User: The target is the CST complex subunit STN1 from Brassicaceae.

Target sequence: MDRSLQSTHAKLVARDIQRLTQSPTESNSFSLLGGACVSRVEIVGTIVSRDLTPKFLKFGVDDGTGCVTCVMWLNQLTSSYFSRWDPATILLLASAARKQAAQIRIGAVARVRGRVGSYRGVMQITANVAVAERDPNAEILHWLECLKLGQSCYRVRIQS

Starting minibinder: NEERRRFVIRMKSFERRNEPISVERLENFDAEVLEQAIEIVQGQGRRAERLFSSARSDEDIEDYEFVEEQIELILARLRELLERARRR

A model of the two together, with the target as the first chain:
């Protein structure tokens, strides 16, 4: 396999996200059923739920194979995590997050890239990028691409 | 029912339809990939049937009919792509 899952976003469907297991040796990494390590993912699906607070935008993405909770943090200006960063960089991050959050509306198709994580036993994505897709075929194309990659890159097995 | 609502929302997204379209990109996939995609959508149809099996209100029945119609349109598109892939 020539493709590195660690240096790019792995294209997955929601069912794959829900089936990830935490790596026993790397706390930031998860394993697919074929053994591939995954930390950054890309999913495409329909926004089916939305919860906006001052700290975050939480939204559900359903692509027909399952539903994954995505979280986009909005607290760059007030978070202690960013307090040591360059102020201009923090402002850019906050502006970008707010522009993206405006596109996340129930019924829209969204492309979400981010890191997978487990929160209280539930897999979710901390979104770095979330954009609305304008192509009505985007979800179907994503399924097809994921299936193609699963054959050639991930060796994902569908177990009954 | 929240899962019924999610299903309807999602199927409405497929009805949204601003064309200009990546149709040519859809033709880049081989038959085996398209067969698996058809199985995924057929599974969505079975899930819809289960979720709506107890539907009694006019609204829920109309929602189920809408969902089934969208699933059949998606399947028809995938089957057309599959036929093309089998020819080359």
């Amino acid at each position: 396999m020539d493709r590195s899952l660690q240096s790019t976003h792995a294209k997955l469907v929601a069912r794959d996200i829900q089936r990830l297991t935490q790596s026993p040796t790397e706390s930031n990494s998860f394993s697919l059923l074929g053994g591939a390590c995954v930390s950054r993912v890309e999913i495409v699906g329909t926004i089916v739920s939305r919860d906006l607070t001052p700290k975050f935008l939480k939204f559900g993405v359903d692509d027909g194979t399952g539903c994954v909770t995505c979280v986009m943090w909005l607290n760059q200006l007030t978070s202690s995590y960013f307090s040591r960063w360059d102020p201009a960089t923090i402002l850019l991050l906050a502006s970008a997050a707010r522009k993206q959050a405006a596109q996340i509306r129930i019924g829209a198709v969204a492309r979400v890239r981010g890191r997978v994580g487990s929160y209280r036993g539930v897999m979710q994505i901390t979104a770095n990028v979330a954009v609305a897709e304008r192509d009505p075929n985007a979800e179907i194309l994503h399924w097809l691409e994921c299936l193609k990659l699963g054959q050639s890159c991930y060796r994902v097995r569908i177990q009954s | 029912n929240e899962e019924r609502r999610r299903f309807v929302i999602r199927m409405k997204s497929f009805e949204r339809r601003n064309e200009p379209i990546s149709v040519e990109r859809l033709e880049n996939f081989d038959a085996e990939v398209l067969e698996q995609a058809i199985e995924i959508v057929q599974g969505q149809g079975r899930r819809a049937e289960r979720l709506f099996s107890s539907a009694r209100s006019d609204e829920d029945i109309e929602d189920y009919e809408f969902v089934e119609e969208q699933i059949e349109l998606i399947l028809a598109r995938l089957r057309e792509l599959l036929e093309r892939a089998r020819r080359r």

Model: All structures and binding effects here are predicted by computation, not measured.

User: What do the binder replacements F14→L, V23→I and Q44→S do? F14 in helix 1 contacts the target's E139, I140 and W143, loop residue V23 grazes N137, and Q44 in helix 2 meets G64 and W143.

Model: They are predicted to diminish binding, so the starting design remains the baseline. L14 only brushes target E139, S44 only brushes G64, and I23 has no lasting contact. Both shortened side chains lose W143, a plausible cause, though no replacement is isolated.

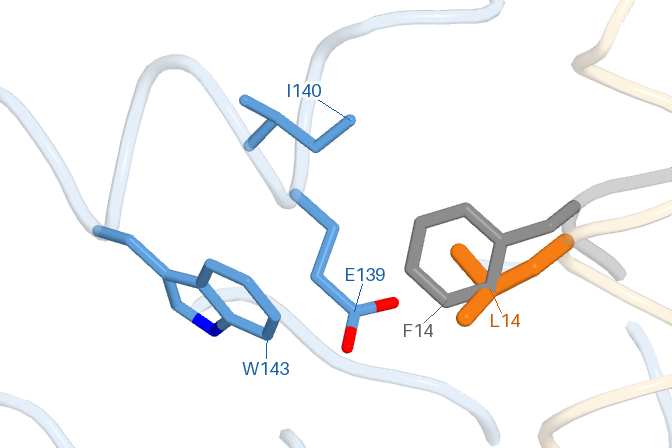
Binder F14→L near target E139, I140 and W143, with the old side chain gray, the new one orange and the target's residues blue. The close-ups each come from a single predicted structure, whose polar contacts are dashed; some don't hold up in repeat predictions, and the text doesn't count them.

User: What about V41→I and Q44→R in helix 2, with I74→R in helix 3? V41 and Q44 touch the target's W143, and I74 grazes I140.

Model: The modelled interaction gets much weaker, and they are dropped. No reliable binding arrangement emerges, so contacts cannot explain it. Two new charges near a hydrophobic patch may be costly.

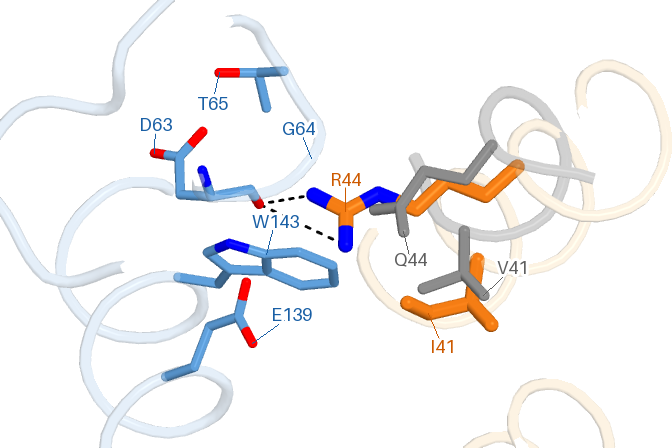
Binder Q44→R and V41→I near target G64, E139 and W143.

User: Next are R25→W and F29→I in the loop, and A37→V in helix 2. R25 lies against the target's L141, F29 spans L144, E145 and K148, and A37 grazes L144 and L147.

Model: This variant is predicted to be deleterious and is set aside. W25 reaches target I140, L141 and L144, and V37 meets W143 and L144, but I29 hardly reaches L144. Losing the broad aromatic ring at 29 may outweigh the gains.

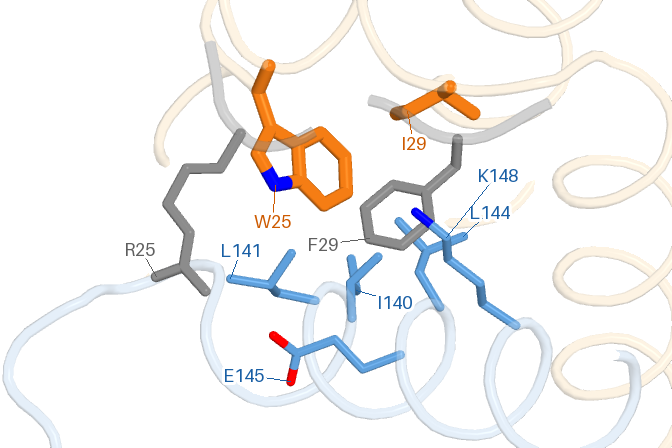
Binder R25→W and F29→I near target I140, L141, L144, E145 and K148.

User: And R10→A, R25→T and R77→K? R10 in helix 1 contacts the target's T46 and D62 through G64, hydrogen-bonds to D63's backbone and forms a salt bridge with E139. R25 touches L141, and R77 in helix 3 hydrogen-bonds to N137.

Model: These are predicted to destabilize the complex severely, so the baseline stands. There is no dependable model of the contacts. Alanine cannot make R10's polar interactions, but the blame may be shared.

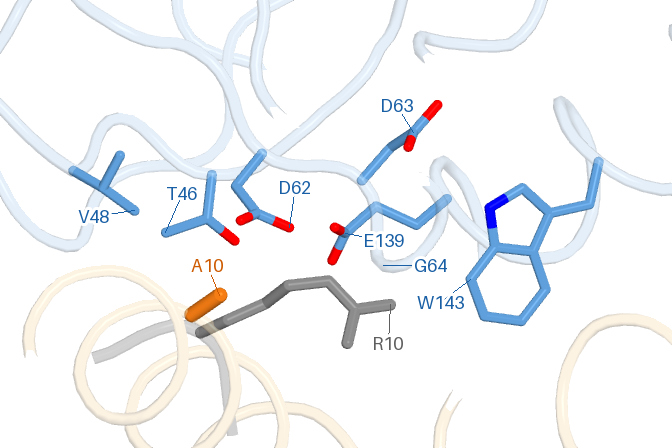
Binder R10→A near target T46, D62, D63, G64 and E139.

User: How does I40→V fare alone? This helix 2 isoleucine rests against the target's L147.

Model: It is predicted to be damaging and is not kept. V40 loses target L147 and only skims T65, suggesting that valine is too short to bridge the gap.

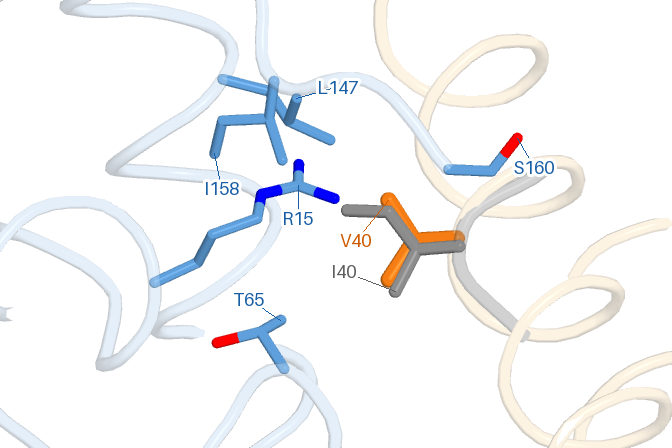
Binder I40→V near target T65 and L147.

User: What about I9→M in helix 1, where isoleucine touches the target's I106?

Model: The modelled interaction gets weaker, so I9 stays. M9 touches target V48, I106 and G107, and these broader contacts do not explain the loss. Holding a flexible methionine in place may carry a cost.

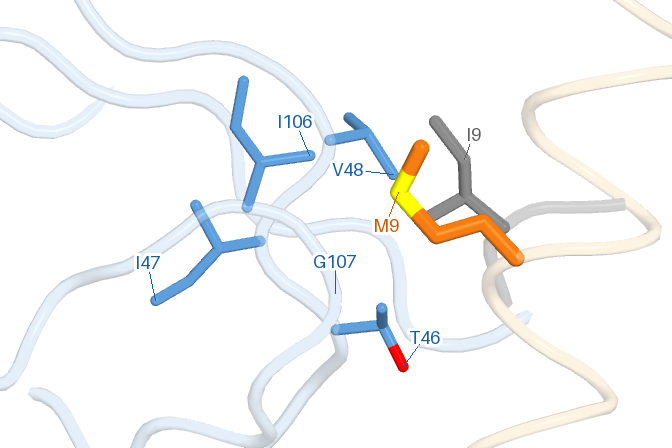
Binder I9→M near target V48, I106 and G107.

User: And S22→N? This loop serine hydrogen-bonds to the target's D135.

Model: It is predicted to boost binding and becomes the baseline. N22 gives up that bond and only grazes target N137. Elsewhere, binder S13 gains a hydrogen bond to G107's backbone and binder F29 reaches L141, so the benefit may come from how the binder settles.

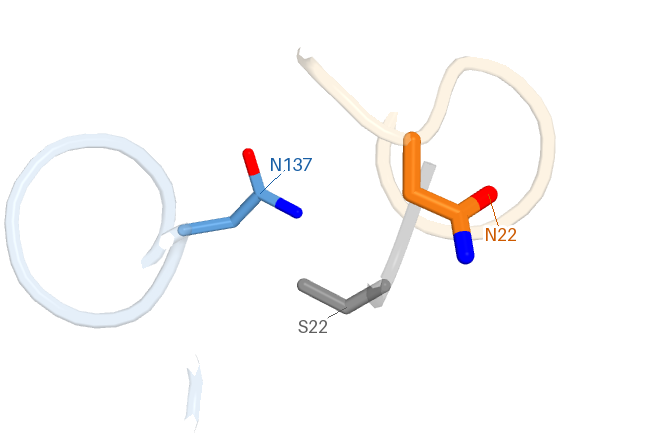
Binder S22→N near target N137, with the old binder laid onto the new pose.

User: What follows from Q36→E and I40→M in helix 2, plus R77→I? In this baseline, Q36 touches the target's L147 and R157, I40 touches L147 and I158, and R77 has no stable contact.

Model: The trio is predicted to stabilize the complex and is carried forward. E36 keeps target L147 and hydrogen-bonds to Q151, M40 meets T65 and W143, and I77 lies against I140. Fuller coverage of the target's hydrophobic helix face probably helps, though the credit cannot be divided.

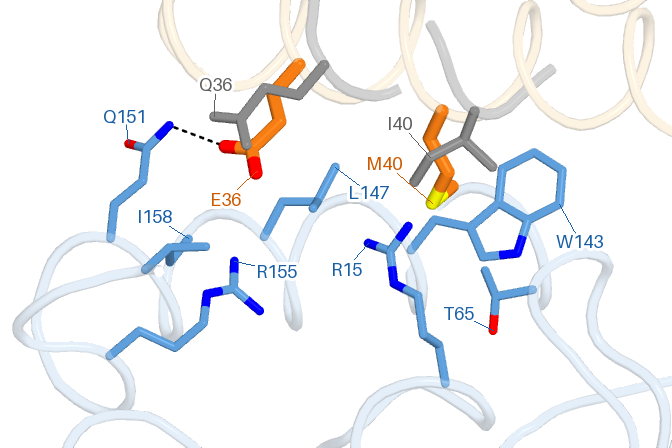
Binder I40→M and Q36→E near target T65, W143, L147 and Q151.

User: What about P20→G and Q44→M? P20, at the end of helix 1, has no persistent contact, and Q44 now touches only the target's G64.

Model: The pair is predicted to be advantageous and joins the baseline. G20's backbone hydrogen-bonds to target N137, and M44 contacts both G64 and W143. Glycine may free the backbone, while methionine offers the tryptophan a long, uncharged partner, unlike serine or arginine. Either or both could be responsible.

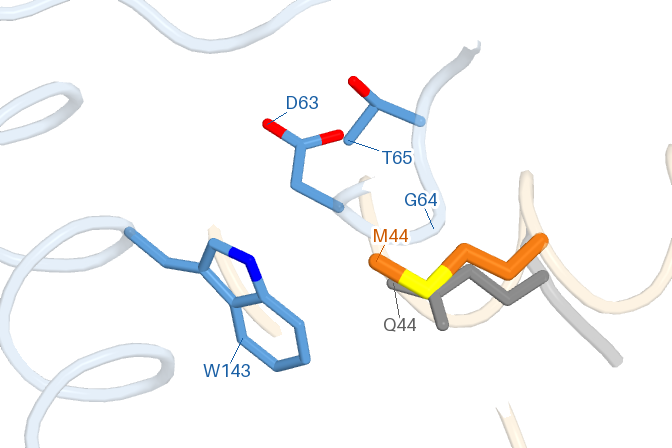
Binder Q44→M near target G64 and W143.

User: Next come R25→K, with E32→S and R47→E in helix 2. R25 now forms a salt bridge with the target's D135, and E32's backbone hydrogen-bonds to Q151. R47 pairs with D62, bonds to G64's backbone and touches G66.

Model: The result is predicted to be neutral, leaving the baseline unchanged. K25 shifts to target N137, S32 adds another hydrogen bond to Q151, and E47 disengages. Binder R10 trades its E139 salt bridge for one with D62, which may partly compensate.

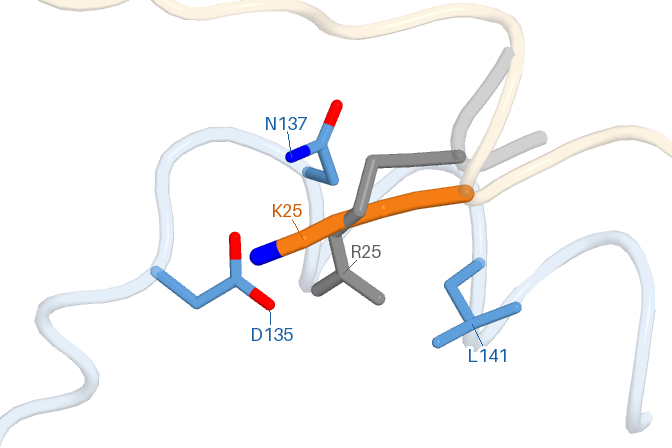
Binder R25→K near target D135, N137 and L141.

User: Does N28→F matter? This loop asparagine just brushes the target's K148.

Model: It is predicted to be tolerated, without gain, so N28 stays. F28 finds no lasting partner, probably because it sits at the interface's fringe.

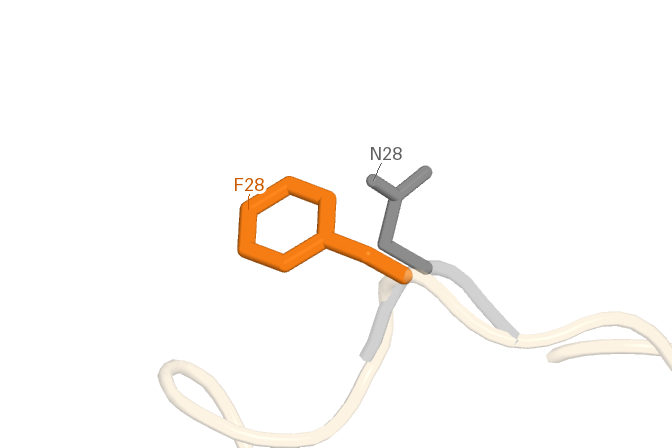
Binder N28→F, with no target residue close enough to be drawn.

User: And F7→M in helix 1, where the ring lightly touches the target's D62 and G64?

Model: The modelled interaction holds about level, and the baseline is retained. M7 makes no steady contact. Binder R6 gains a salt bridge with target D62, while binder R10 and S13 lose hydrogen bonds to T46, so these shifts may cancel.

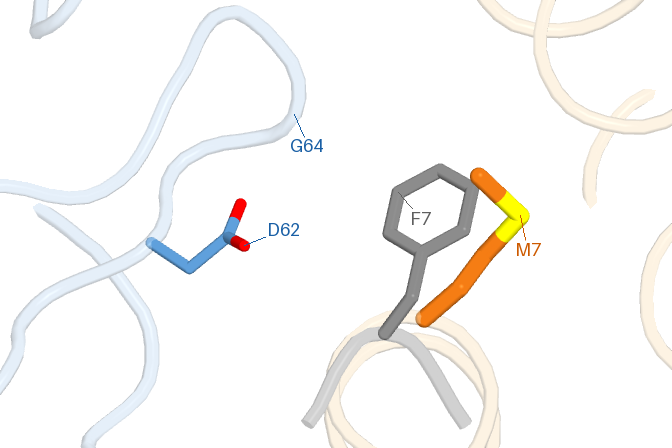
Binder F7→M near target D62 and G64.

User: What about I9→L, R10→I and, in the loop, D30→E? I9 now touches the target's V48 and I106. R10 contacts D63, hydrogen-bonds to T46 and D62's backbone, and pairs with E139. D30 grazes Q151.

Model: Together they are predicted to be neutral and are not adopted. L9 keeps both partners, I10 touches only target D62, and E30 has no regular contact. Leucine seems to substitute for isoleucine better than methionine does, and R10's polar bonds appear dispensable in this baseline.

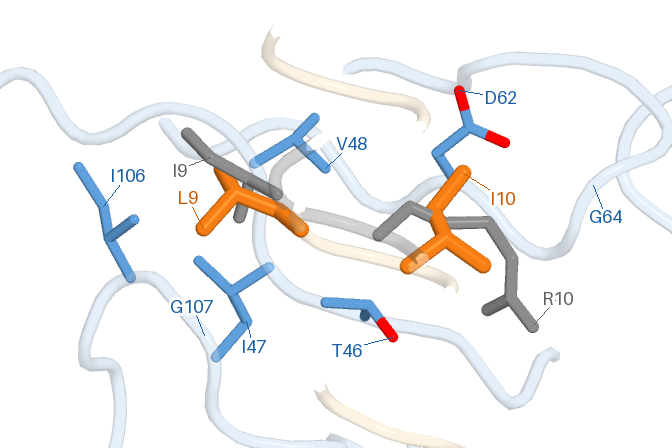
Binder R10→I and I9→L near target T46, V48, D62 and I106.

User: How about F7→L with R47→Q? F7 skims the target's D62 and G64, while R47 engages D62, G64 and G66.

Model: Predicted binding hardly changes, so the baseline holds. Neither new residue keeps a steady contact. Binder R10 again switches its salt bridge to target D62, perhaps covering for R47.

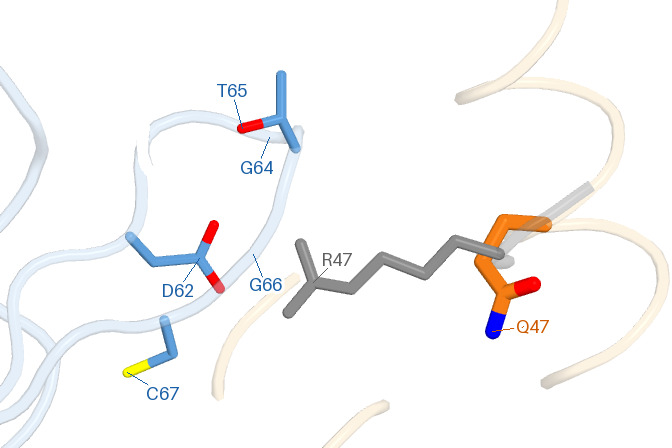
Binder R47→Q near target D62, G64 and G66.

User: And R10→N with L34→Q? R10 engages the target's T46, D62, D63 and E139, and L34 in helix 2 rests against L144.

Model: This variant is predicted to be tolerated but no better, and is not kept. N10 hydrogen-bonds to target T46 and D62, while Q34 only brushes L144. Those bonds may offset the lost salt bridge, though isoleucine's result suggests position 10 is simply permissive here.

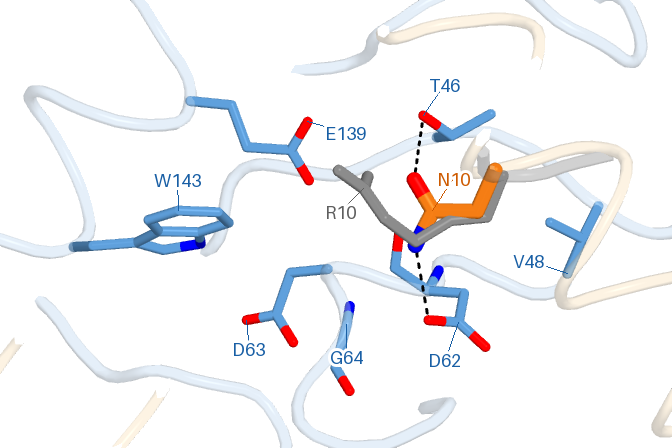
Binder R10→N near target T46, D62 and E139.

User: Which design is best overall, and what does this target want?

Model: The best carries P20→G, S22→N, Q36→E, I40→M, Q44→M and R77→I. It is predicted to bind far better than the start, with a confidently modelled interface.

Final sequence: NEERRRFVIRMKSFERRNEGINVERLENFDAEVLEEAIEMVQGMGRRAERLFSSARSDEDIEDYEFVEEQIELILAILRELLERARRR

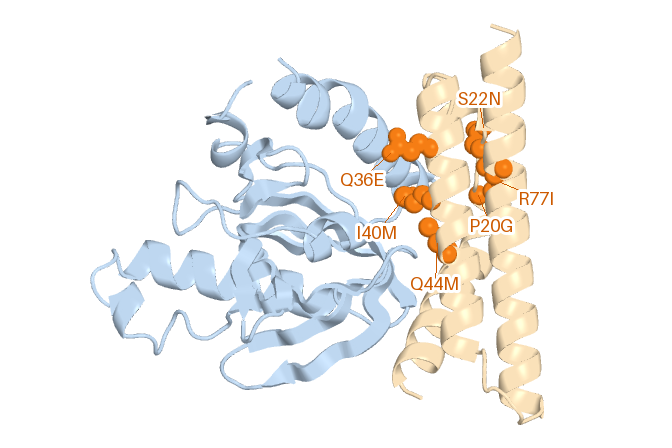
The whole final complex, with the target pale blue, the binder pale orange and side chains that differ from the start as orange spheres.

The predictions favor hydrophobic coverage of the target's helix face at I140, L141, W143, L144 and L147. The binder supplies this with methionines at 40 and 44, isoleucine at 77, phenylalanine at 29, and aliphatic L26, V33, V41 and I74. Branched isoleucine or leucine at binder position 9 suits target V48 and I106.

Around that core, the favored design uses backbone hydrogen bonds from G20 and N22 to target N137, and E36 to engage target Q151 and R155. The salt bridges of binder R10, R25 and R47 appear replaceable, and positions 7 and 28 seem to matter little.

The predictions argue against valine at 40 and methionine at 9. Less certainly, since these replacements come in groups, they disfavor shrinking F14, F29 or residue 44, placing arginine at 44 or 74, and combining alanine at 10 with threonine at 25 and lysine at 77.